Q: The target is an immunity MXAN-0049 protein domain-containing protein from Pseudomonadota.

Target sequence: MNSNQNSQKGRFYLLDPDIRGGGPGTDVEISNEEALLTPPRLIIRPVEGGFPTLAETPVLAHERNSKRRPRDLEGGFSGYWLVSERLKRAFESVDAEGFAFVPCHYTLPDGSKGPQHYLCDVVRTIFALDKSNSEFQTRIARDHAANQDVEIITFSGGAKLSFKEELIGNAHVFRMGEKLSSVVCDRTMYEAIRSAGIGVKPSSNGLWWKDAADF

Starting minibinder: MERFNFAPRYRFSMREGNIEVYRLPDENESLPSFRTLEEDEDGDPIDIYDFDDEEELERFIRRREEEARRRR

Computed backbone of the complex, before any changes:
């Protein structure tokens, strides 16, 4: 029954880096990207998630004369998040096992050390979407190897998601197995982050929350 | 396998621009090592490609990045 329309309101949230208003949120990039692996190549996640062994500590540096420092959450790091120390601590206080972190060296334009930041991965995947009690759209994509069309979940037009809580168990953060780009946090994680002063008016601090029940 | 799970044996690997990459855990499977999902500018999925080789995957991703830069 639709019945669950309001029963999960405020219980689960999608979390994304906040790109509303367009453009990057920060002028910081990884300046030693080509040296992180030997030989230099794309950073490919281990099958268990997280990070491969890096040959060097990632170095954050400003690419231009703009001085926009990272907010508490930034995206655009090849599928990893860049997170502040306080966001990392909030994440760990609730569900440390749901994440992996790598510390970064942050060098400010004047050569001094910037605030501590970490690359971050959400390492847990759960197939908990209750499809019969959810509303979402699909799109057709072309599978070129199989020469056939396949139907893929999309949230571009919004959605109303319901989750099978028995499959989530004690997890407070996970990637949706049904749409792996989507990270879900529960109310406990959401409230802990806000209690740490992160994402509380007037600033998002780089966090874009959507109530999964209706967005 | 439930509907809408086009990559059930895969794990999220990386994302670059509008391309999501998934990795197969078991290298001895008859399935390709990597699967990509490319999205349009609205975030809607459009194309799926498979790769057995990290170098081929990397060339594909870099080509798409260059094409996106030329369009802005």
């Amino acid at each position: 029954m639709n019945s669950n329309q309001n029963s999960q309101k405020g219980r689960f949230y999608l979390l994304d880096p906040d790109i509303r208003g367009g453009g990057p949120g920060t002028d910081v990039e990884i300046s030693n990207e080509e040296a992180l692996l030997t030989p230099p190549r794309l950073i490919i996640r281990p099958v268990e998630g997280g990070f491969p062994t890096l040959a060097e500590t990632p170095v954050l540096a400003h690419e231009r004369n703009s001085k926009r420092r990272p907010r508490d959450l930034e995206g655009g790091f090849s599928g990893y998040w860049l997170v502040s120390e306080r966001l990392k601590r909030a994440f760990e206080s609730v569900d440390a096992e749901g994440f992996a972190f790598v510390p970064c060296h942050y060098t400010l334009p004047d050569g001094s050390k910037g605030p501590q930041h970490y690359l971050c991965d959400v390492v847990r995947t759960i197939f908990a979407l209750d499809k019969s009690n959810s509303e979402f759209q699909t799109r057709i994509a072309r599978d070129h190897a199989a020469n056939q069309d396949v139907e893929i979940i999309t949230f571009s037009g919004g959605a109303k998601l319901s989750f099978k809580e028995e499959l989530i168990g004690n997890a407070h953060v996970f990637r949706m197995g049904e749409k792996l780009s989507s990270v879900v946090c529960d109310r406990t994680m959401y409230e802990a982050i806000r209690s740490a002063g992160i994402g509380v008016k007037p600033s998002s601090n780089g966090l874009w929350w959507k109530d999964a029940a209706d967005f | 396998m439930e509907r809408f799970n086009f990559a059930p044996r895969y794990r999220f690997s990386m994302r670059e621009g509008n391309i999501e990459v998934y990795r197969l855990p078991d290298e001895n499977e008859s399935l390709p090592s990597f699967r990509t999902l490319e999205e349009d500018e609205d975030g809607d999925p459009i194309d799926i490609y498979d790769f057995d080789d990290e170098e081929e995957l990397e060339r594909f991703i870099r080509r798409r990045e260059e094409e996106a830069r030329r369009r802005r």

Structures and binding outcomes here are all computed predictions, not measurements.

The first trial is E39D+R62V. Neither of the binder's Glu39 and Arg62 steadily touches the target. What happens?

A: The variant is predicted to bind worse. Asp39 stays clear, while Val62, on the helix, meets target Arg41. These contacts don't explain the decline.

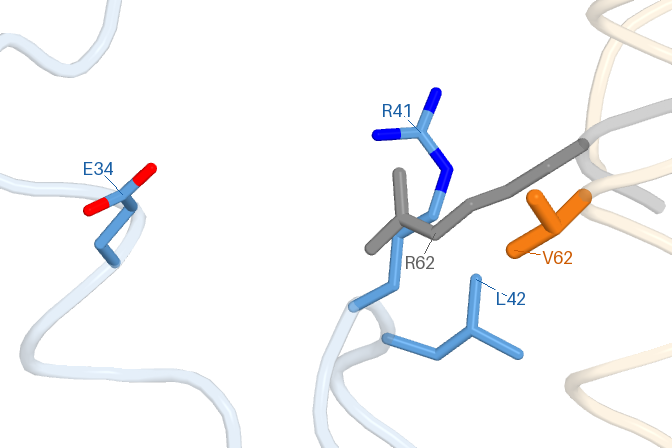
R62V beside target Glu34, Arg41 and Leu42, with the old side chain gray, the new one orange and target residues blue. These views use one predicted model apiece and draw its polar contacts as dashes; some don't hold up in repeat predictions, and the text doesn't count them.

Q: Back on the starting design, what about R15E+E39L? Binder Arg15 forms backbone hydrogen bonds with target Ser78 and Gly79.

A: Predicted binding is far worse. The pose shifts, and neither new residue holds a contact. The charge reversal may unsettle that backbone pairing, though Leu39 could contribute.

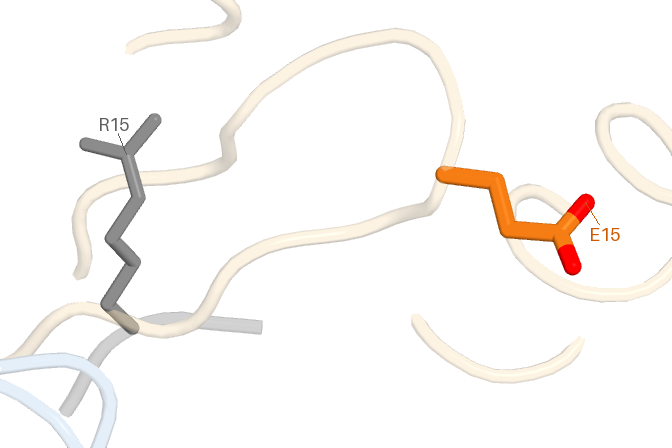
R15E, with the old binder laid onto the new pose.

Q: In R3K+S13D, binder Arg3 starts with a salt bridge to target Glu151, and Ser13 with a backbone hydrogen bond to target Arg45.

A: This pair is predicted to bind far worse. The binder shifts, Lys3 pairs with target Asp143 instead, and Asp13 loses contact. Aspartate favors strands poorly, which may matter here.

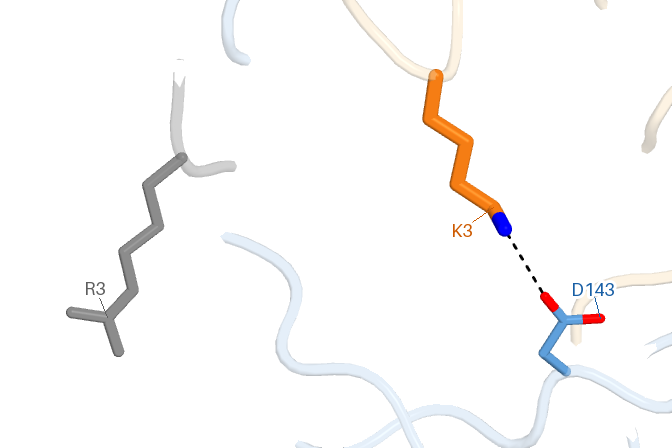
R3K near target Asp143, with the old binder laid onto the new pose.

Q: And E2Q+R11E+R35E? Binder Glu2 and Arg35 form salt bridges with target Lys131 and Asp143, respectively; Arg11 grazes target Val47 and Leu180.

A: Far worse binding is predicted, with no reliable placement of the binder. Glu35 might repel Asp143, but the three mutations can't be separated.

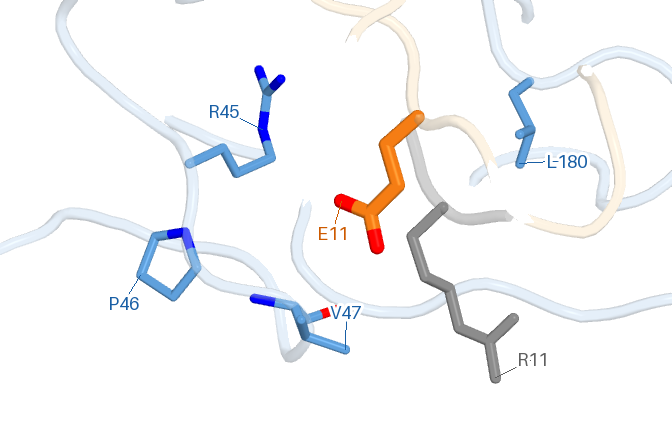
R11E with target Arg45, Pro46, Val47 and Leu180.

Q: How does P25K+D47E fare? Binder Pro25 rests on target Val47, and binder Asp47 hydrogen-bonds to target His144.

A: It is predicted to bind worse. Glu47 keeps that bond, but Lys25 only brushes Val47, and binder Phe4 changes partners. Lysine may suit the hydrophobic valine poorly.

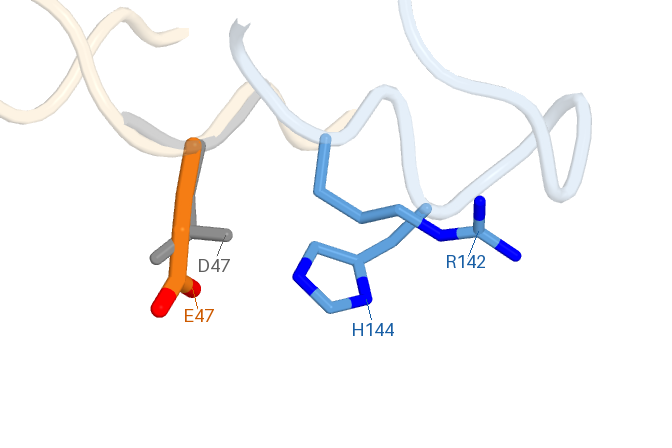
D47E beside target Arg142 and His144.

Q: Take R23K+D50S. Binder Arg23 lies against target Ile44 and bonds to Arg45's backbone; binder Asp50 touches target Ala145, near the like-charged Asp143.

A: The prediction is far worse binding. Lys23 loses contact, Ser50 hardly reaches Ala145, and bonds to target Ser78 and Gly79 disappear. Lost packing may outweigh any relief from repulsion, though neither mutation is isolated.

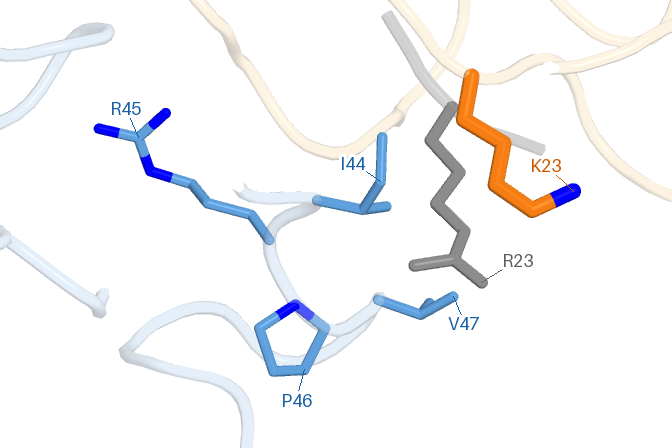
R23K with target Ile44, Arg45, Pro46 and Val47.

Q: What about S13A+D47N, at the binder residues bonded to target Arg45 and His144?

A: It is predicted to bind better and becomes the running best. Ala13 adds a backbone-to-backbone bond with Arg45, Asn47 retains His144, and binder Met14 reaches target Ser78. Closer strand pairing is plausible, but the credit belongs to the pair.

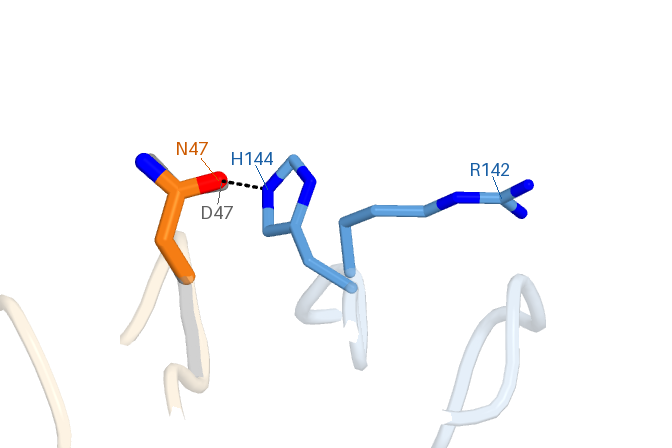
D47N beside target Arg142 and His144.

Q: On that design, L57D+E58K changes two binder helix residues that sit against target Leu42.

A: The variant is predicted to bind far worse, and its position is uncertain. Replacing leucine with a charge probably spoils hydrophobic packing, and Lys58 might repel target Arg41.

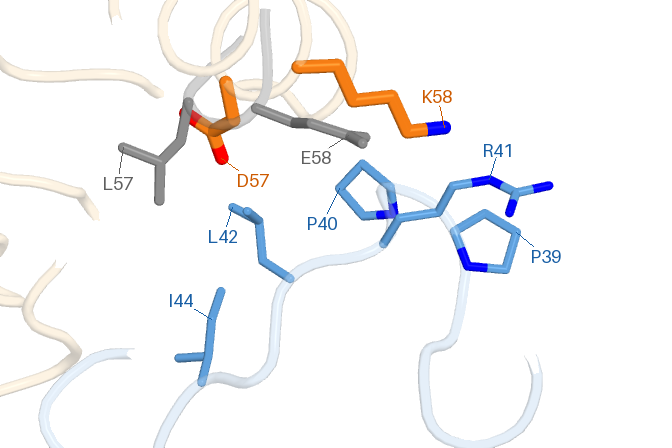
L57D+E58K laid onto the earlier pose, near target Pro40, Arg41, Leu42 and Ile44.

Q: And M14R+Y22R? Binder Met14 touches target Leu42 and Ser78, while binder Tyr22 leans on target Leu180.

A: Binding is predicted to be far worse. The arginines keep those neighbors, but binder Ala13 loses a bond to target Arg45, and binder Arg15 loses its backbone pairing. Charges on these hydrophobic patches may displace the strand.

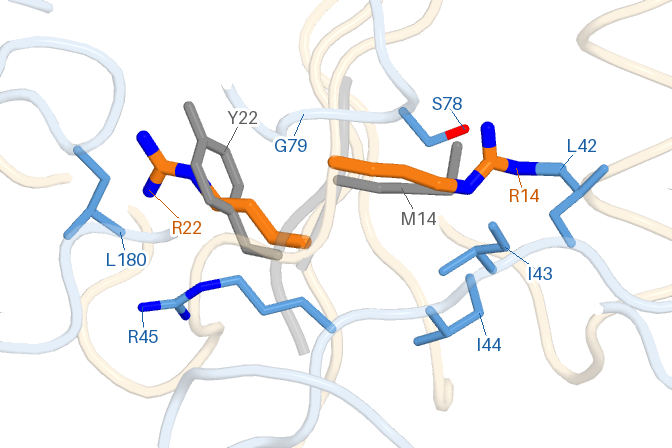
M14R+Y22R among target Leu42, Ile44, Ser78 and Leu180.

Q: Consider E2P+R11T+P25V. In the running best, binder Glu2 has no steady partner, Arg11 skims target Val47 and Leu180, and Pro25 touches that same valine.

A: Together they are predicted to bind better, giving a new running best. Pro2 pairs with target Glu151's backbone, and binder Met1 settles against target Ile140, Asp149 and Val150. Thr11 and Val25 both contact Val47. A better-seated N-terminus and compact packing may outweigh contacts lost by binder Phe4, Phe6 and Phe12.

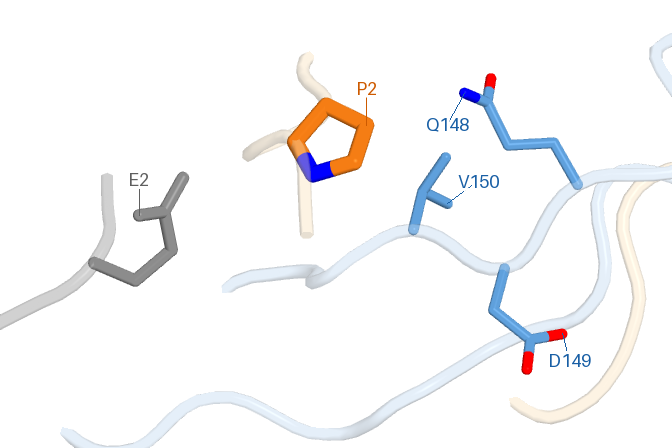
E2P near target Gln148, Asp149 and Val150, with the old binder laid onto the new pose.

Q: From there, what does E20Y+R35F do? Binder Glu20 hydrogen-bonds to target Ser181, and binder Arg35 pairs with target Asp143.

A: It is predicted to bind far worse. Neither ring finds a steady partner, the pose moves, and binder Met1 loses contacts. Removing two polar anchors is a likely cause.

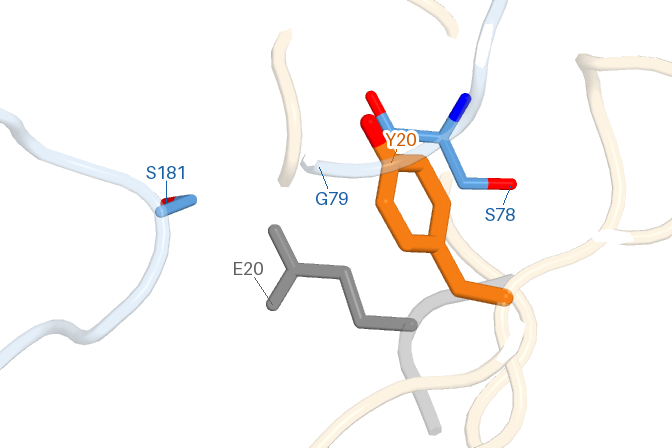
E20Y with target Ser78, Gly79 and Ser181.

Q: In R3L+R23K+N47D, binder Arg3 touches target Thr138 and salt-bridges Glu151. Binder Arg23 contacts target Ile44, Arg45 and Val47, and Asn47 bonds to target His144.

A: Predicted binding is about the same, so the running best stays. Leu3 lies against Thr138, Glu151 and Ile153, perhaps substituting packing for the salt bridge. Lys23 keeps only Val47, and Asp47 holds His144. This suggests Ala13 mattered more than Asn47 earlier, and that R23K need not be harmful.

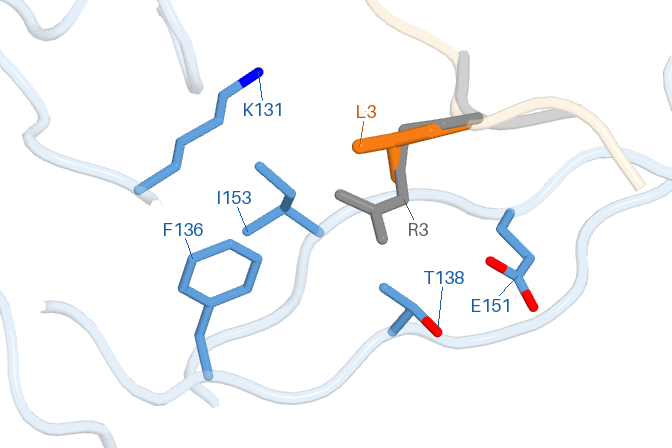
R3L among target Lys131, Phe136, Thr138, Glu151 and Ile153.

Q: What of I46F+E54Y? Binder Ile46 pairs with target Arg142's backbone; binder Glu54 salt-bridges target Arg41 and touches Ile44.

A: Little change is predicted, and neither is kept. Phe46 preserves the pairing. Tyr54 covers target Arg41, Leu42 and Ile44 and bonds to Leu42's backbone, possibly offsetting the lost salt bridge and binder Leu57's lost contact.

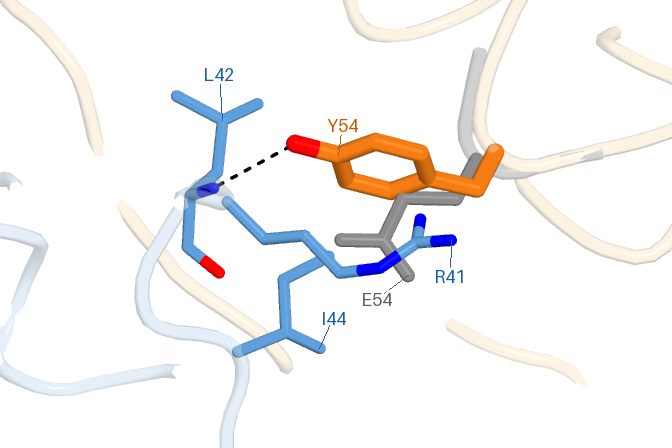
E54Y beside target Arg41, Leu42 and Ile44.

Q: And T11S+R23K? Binder Thr11 and Arg23 both touch target Val47, with Arg23 also reaching Ile44 and Arg45.

A: It is predicted to bind about as well as the running best, which stands. Ser11 makes only glancing contact, and Lys23 retains just Val47. Binder Met14 picks up Ile44, which may compensate.

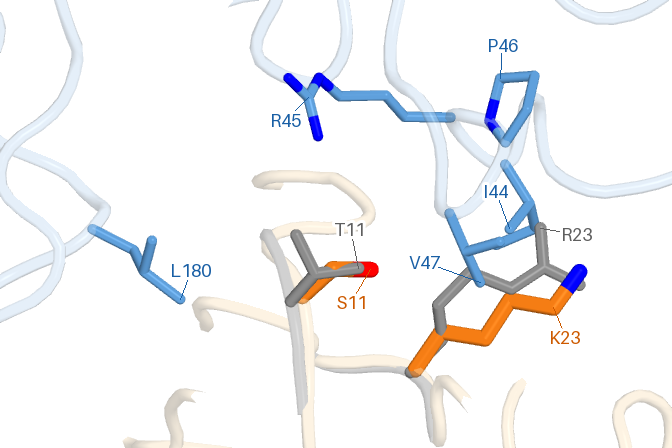
T11S+R23K with target Ile44, Arg45, Pro46, Val47 and Leu180.

Q: How about E20D+D42G+I46V? Binder Glu20 bonds to target Ser181, Asp42 grazes target Ser156, and Ile46 pairs with target Arg142.

A: Predicted binding is essentially unchanged, and these are not carried forward. Asp20 and Gly42 scarcely touch their serines, while Val46 keeps the backbone bond. The Ser181 bond thus seems dispensable, pointing to Arg35's loss or tyrosine's bulk in E20Y+R35F.

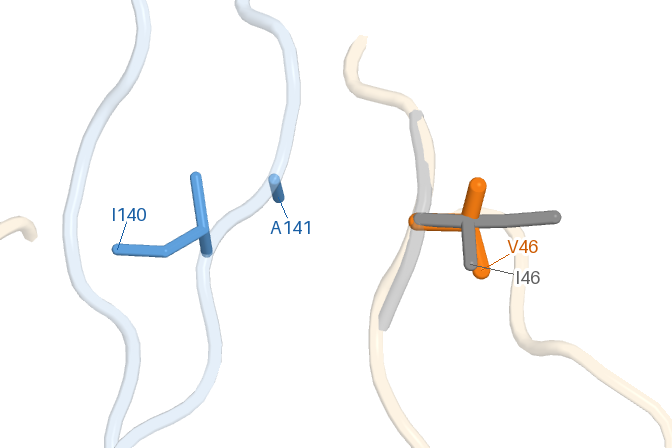
I46V beside target Ile140 and Ala141.

Q: Which design is best overall?

A: The one carrying E2P+R11T+S13A+P25V+D47N. It is predicted to bind far better than the start, with a confidently modelled interface.

Final sequence: MPRFNFAPRYTFAMREGNIEVYRLVDENESLPSFRTLEEDEDGDPINIYDFDDEEELERFIRRREEEARRRR

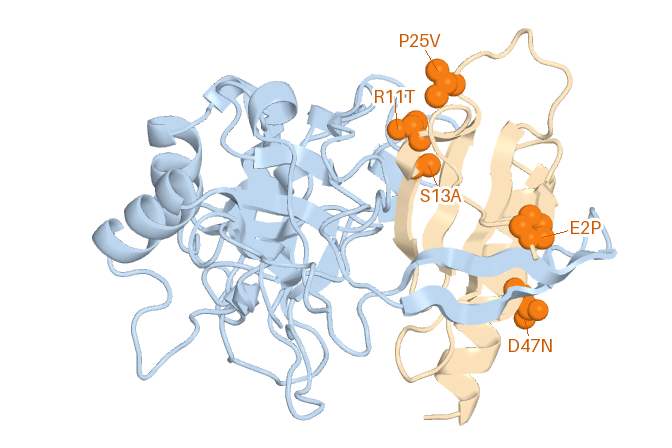
The final complex, target pale blue and binder pale orange, with changed side chains as orange spheres.

Q: What does this target want from a binder?

A: The predictions favor backbone pairing: binder positions 2 and 4 with target Glu151, 13 with Arg45, 15 with Ser78 and Gly79, and 46 and 48 with Arg142 and His144. Small, neutral alanine suits position 13, while 46 accepts isoleucine, valine or phenylalanine.

They also favor nonpolar cover: binder Met14 and Leu57 on target Leu42, Tyr22 on Leu180, Val25 on Val47, and Met1 near Ile140. Small, uncharged residues fit binder position 11, and asparagine or aspartate at 47 serves target His144. Binder Arg35 appears worth keeping opposite target Asp143.

The things to avoid, inferred from combined mutations, are acids at binder positions 13 and 15, loss of Arg35, and new charges against the target's hydrophobic patches.